Q: The target is diaminohydroxyphosphoribosylaminopyrimidine deaminase/5-amino-6-(5-phosphoribosylamino)uracil reductase from Actinomycetota: MDLDPDRRWLREAIRASRSCLPSPTAYSVGAVIVDEHGRERSRGFSRDRDPVVHAEQSALLRLGGSGADLSRSTIYTSMEPCTVRRSAPRTCADLIIAARLRRVVLALPEPPLFARCLGIETLRNAGIEVVTIPDLGAEVEAINAALLAG

The starting design is a 93-residue minibinder: GIPELSDSQYNELASKIQKVVDLAKAGDKEYLRVIDEEMKALMVRILSPLVTERQLKEKLFRADEVGEEMSWFVDNDWSAEDILDYIVFDPVH

Where do they meet?

A: Mostly on target loops. The binder's third helix runs past target F114, T25 and P51, its fourth helix meets V52, R86 and S87, and its tail reaches toward Y27 and E110. All structures and outcomes here are computed, with no experiment behind them. Each variant is compared with the reference, the best design so far.

Q: What does D85Y do in the binder's fourth helix?

A: Predicted binding is much weaker. The aspartate lies against target R86 and S87, while the tyrosine variant cannot be placed reliably. A small acidic side chain may suit that arginine's surroundings better than a bulky ring.

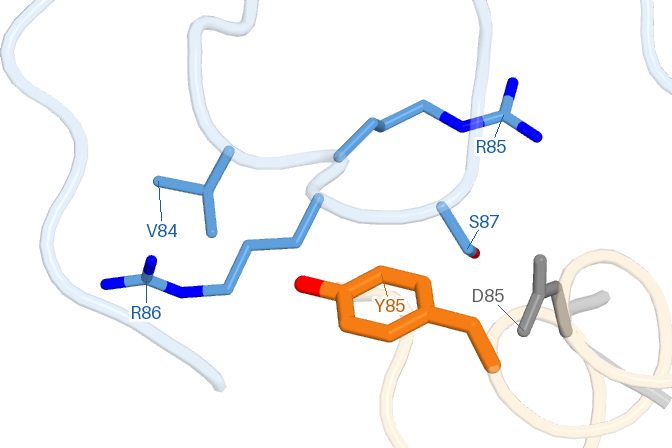
D85Y beside target R86 and S87, with the old side chain gray, the new one orange and target residues blue. Dashes in these pictures mark polar contacts in a single prediction; the description keeps to bonds found in a majority of the models.

Q: How about R54Q in the third helix with D90Y in the tail?

A: The pair is strongly disfavored by the calculation. Binder R54 ordinarily hydrogen-bonds to the target L147 backbone, and D90 to target R86 and S87. The variant has no dependable bound structure, perhaps because those bonds are disrupted, but neither edit can be blamed alone.

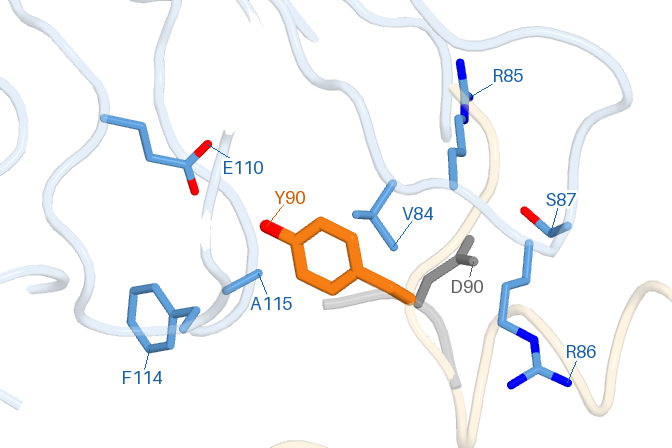
D90Y, overlaid on the reference pose, near target R85, R86 and S87.

Q: And D82R, in the fourth helix?

A: It outperforms the start in silico and becomes the reference. The aspartate only grazes target S87, whereas arginine rests against it and hydrogen-bonds to its backbone. Binder D90 also gains packing there. Arginine's reach and ability to donate hydrogen bonds probably help.

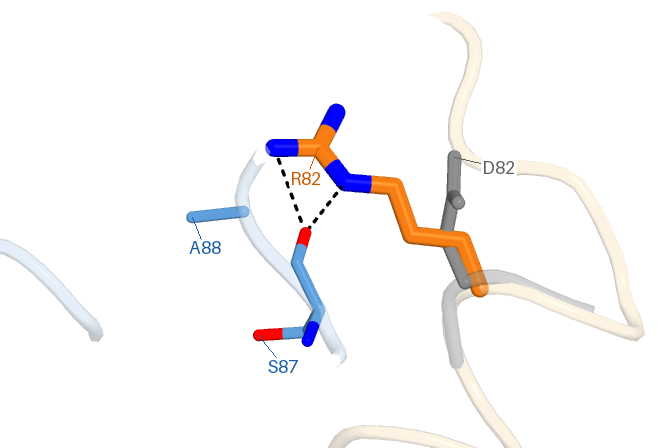
D82R with target S87 and A88.

Q: What happens with V92L in the tail?

A: It underperforms badly in silico. Valine touches target T25, F114 and L147, and leucine loses L147. Both are hydrophobic, so the shorter, beta-branched shape seems to matter.

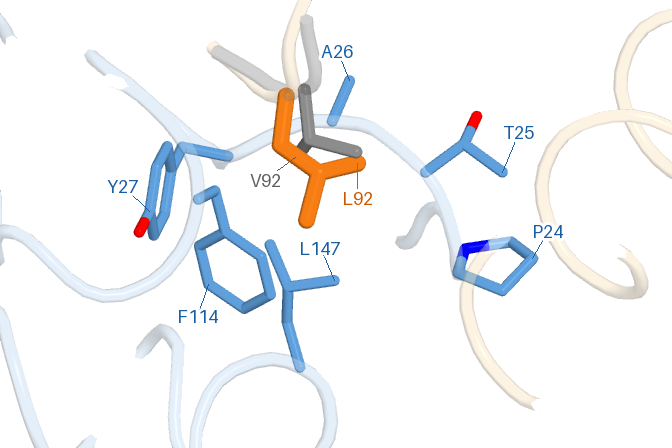
V92L among target T25, F114 and L147.

Q: What about Y86I in the fourth helix?

A: That is computed to be highly unfavorable. Tyrosine leans on target V52, and with isoleucine no convincing complex emerges. The broad ring may cover that valine in a way the smaller side chain cannot.

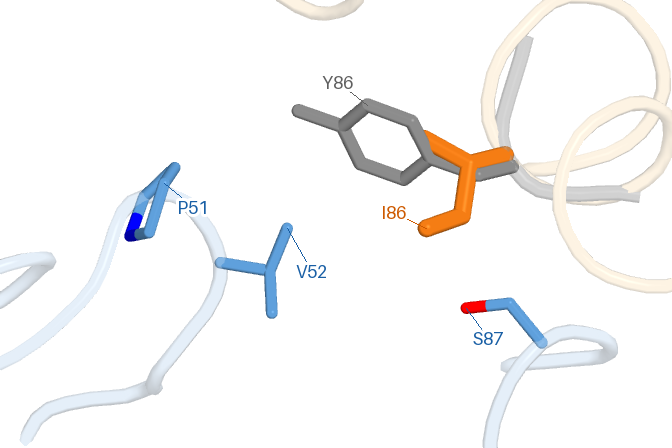
Y86I, superimposed on the reference pose, near target P51, V52 and S87.

Q: How does P91G in the tail fare?

A: Predicted binding is weaker, so proline stays. Glycine trades proline's packing against target V84 and A115 for a backbone hydrogen bond with V84. Binder I2 picks up both residues, and binder E65 bonds to target T25. However, binder V92 loses target L147, and binder H93 loses its hydrogen bond to target E110. Those losses may outweigh the gains.

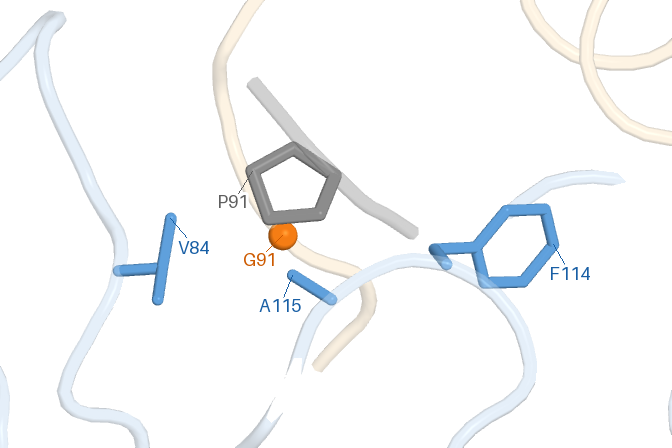
P91G beside target V84, F114 and A115.

Q: What if the binder takes R54S alone?

A: The calculation disfavors it. Arginine touches target F114 and G150 and bonds to the L147 backbone. Serine keeps no lasting contact, presumably because it is too short.

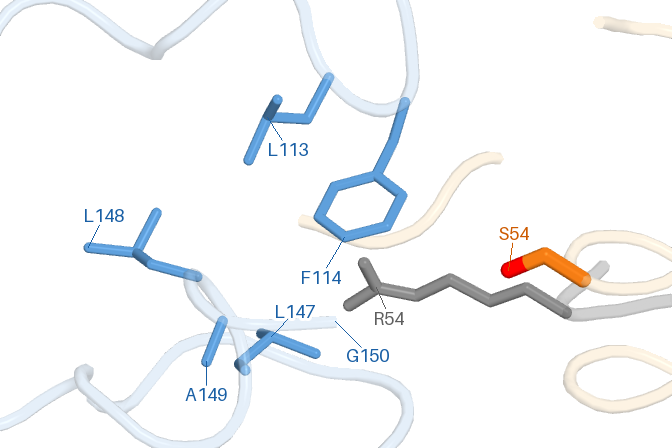
R54S with target F114, L147 and G150.

Q: And L56M, also in the third helix?

A: Predicted binding is essentially unchanged, and leucine stays. Neither side chain consistently touches the target, which may explain why this hydrophobic swap is tolerated.

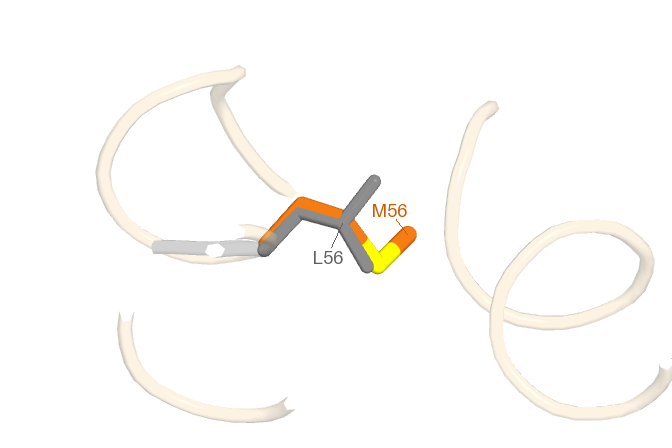
L56M, with no target residue near enough to draw.

Q: What comes of pairing E58L and F61G on that helix?

A: The pair is favored by the calculation, and both edits carry forward. Leucine keeps glutamate's contacts with target T25 and F114, while glycine gives up the ring's packing on P24 and only brushes T25. Binder E65 gains a hydrogen bond to T25, and binder H93 meets target P81. Leucine may suit F114 better than a charged group, or removing the ring may let the helix settle. Their contributions cannot be separated.

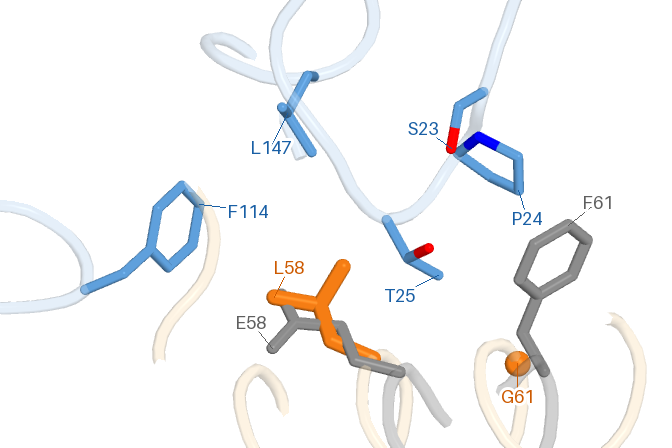
E58L and F61G near target P24, T25 and F114.

Q: What about W78R, in the loop before the fourth helix?

A: It underperforms by a wide margin in silico. Tryptophan spans target V52 and S87, and the arginine variant finds no reliable placement. A flexible, charged chain is probably a poor substitute for a flat ring beside valine.

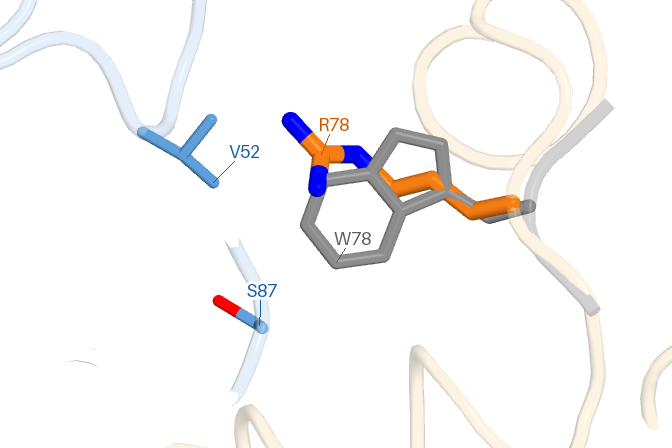
W78R, laid over the reference pose, with target V52 and S87.

Q: How does the tail respond to D90A?

A: Predicted binding is far weaker. Aspartate contacts target R85 and hydrogen-bonds to the R86 and S87 backbone and the S87 side chain. Alanine holds none of these, and binder W78 and R82 lose S87 too. New bonds from binder Q55 to target F114 and binder D85 to S87 apparently cannot compensate, suggesting that D90 organizes this patch.

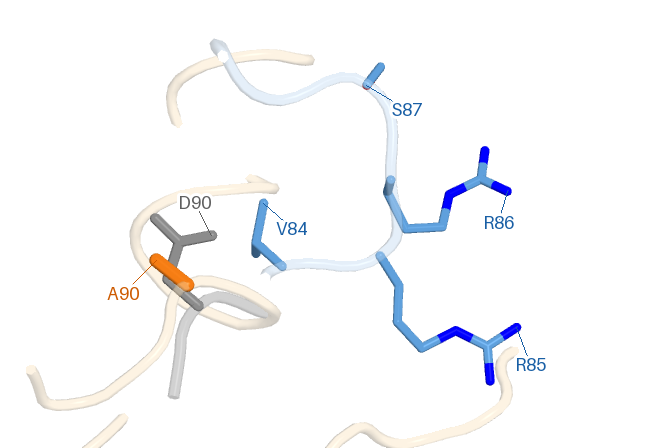
D90A beside target R85, R86 and S87.

Q: What does P91G do now that E58L and F61G are present?

A: Here it is computed to be favorable and joins the reference. Glycine again replaces proline's packing with a backbone bond to target V84, and binder I2 gains target V84, F114 and A115. Binder R54 and L58 lose F114, and V92 loses target T25. This time, though, the tail keeps target L147 and E110, which may explain the reversal.

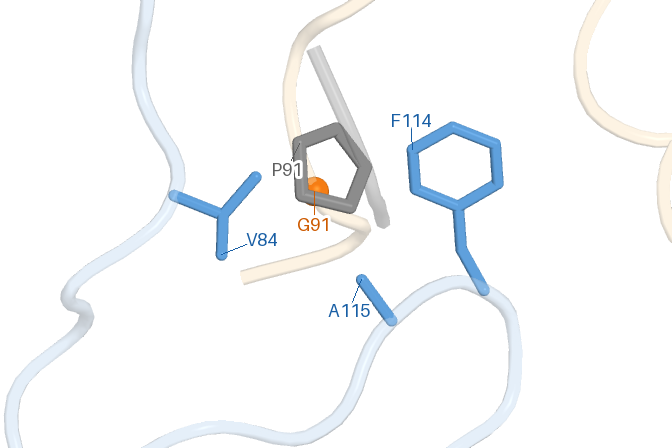
P91G with target V84, F114 and A115.

Q: And R82H in the fourth helix?

A: The variant underperforms in silico. Histidine keeps arginine's packing and backbone bond at target S87, so the local contacts do not explain it. Farther away, binder P3 loses target F114 and binder V92 loses target L113, which might contribute.

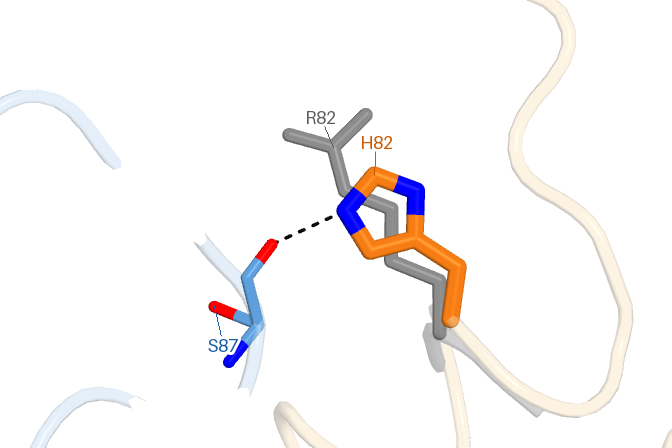
R82H next to target S87.

Q: What about I2L, near the binder's amino terminus?

A: The calculation rates it about level, so isoleucine remains. Leucine keeps target V84 and F114 but drops A115, a contact that appears dispensable here.

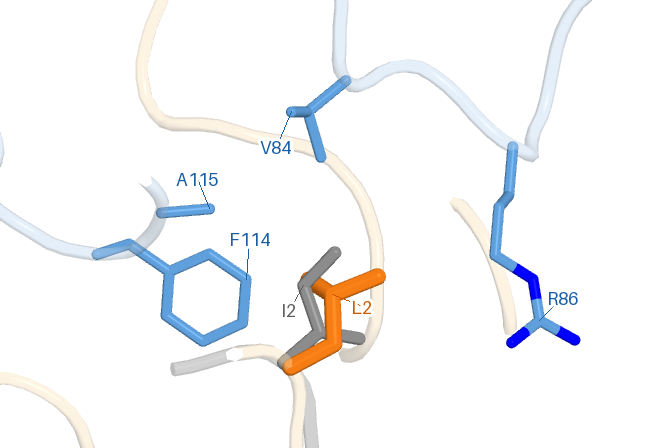
I2L near target V84, F114 and A115.

Q: How about E65T in the third helix with H93D at the tail's end?

A: Together they are computed to be unfavorable. Threonine loses glutamate's hydrogen bond to target T25. Histidine nestles among target H54, M79, P81 and C82 and bonds to E110 and the E80 backbone. Aspartate instead bonds to target S46 and H54, close to the negatively charged E56. Repulsion and lost contacts could both matter, but neither edit is isolated.

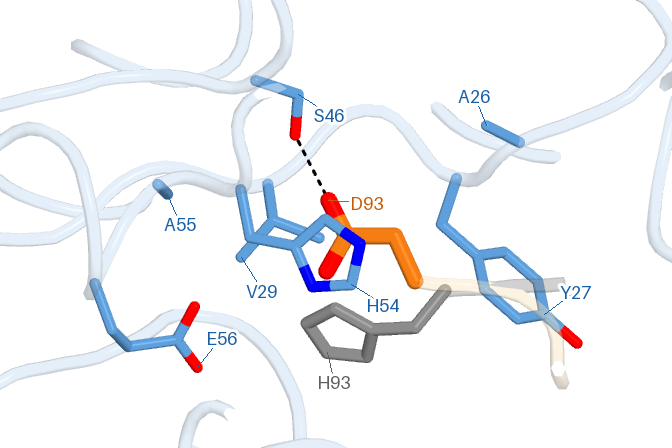
H93D among target S46, H54 and E56.

Q: And R54Y in the third helix?

A: It is heavily disfavored by the calculation. Arginine now hydrogen-bonds to the backbone of target L147 and L148, while the tyrosine variant yields no trustworthy pose. As with serine, the likely problem is losing a long, flexible hydrogen-bond donor.

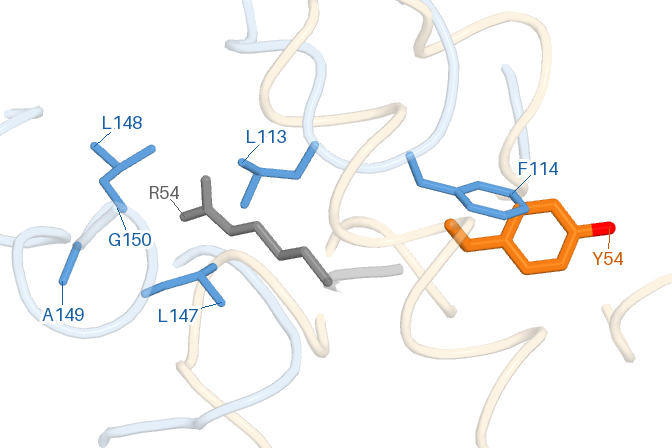
R54Y, overlaid on the reference pose, near target F114, L147 and L148.

Q: Which design comes out best overall?

A: The one carrying E58L, F61G, D82R and P91G. Its interface is confidently modelled, and its predicted binding is much stronger than the start's.

Its sequence is: GIPELSDSQYNELASKIQKVVDLAKAGDKEYLRVIDEEMKALMVRILSPLVTERQLKLKLGRADEVGEEMSWFVDNDWSAERILDYIVFDGVH

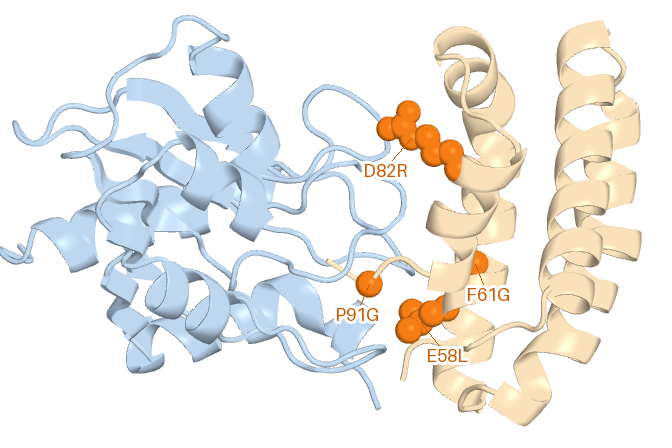
The final complex, with the target pale blue, the binder pale orange and side chains that differ from the start as orange spheres.

Q: So what does this target want from a binder?

A: The predictions favor hydrogen bonds to its exposed backbone. On the binder, that means aspartate at 90 and arginine at 82 for the loop around target S87, supported by aspartate at 85, and arginine at 54 for target L147 and L148. They also favor aromatic rings at binder 78 and 86 against target V52, compact valine at 92, and a hydrophobic residue at 2, where isoleucine and leucine fare alike.

Binder E65 and H93 are supported only as a pair, as are L58 and G61, and glycine at 91 is favored only with that latter pair present. The calculations argue against tyrosine at 54 or 85, shortening 54 or 90, enlarging 92, and removing the rings at 78 or 86. More tentatively, they discourage placing an acid near target E56.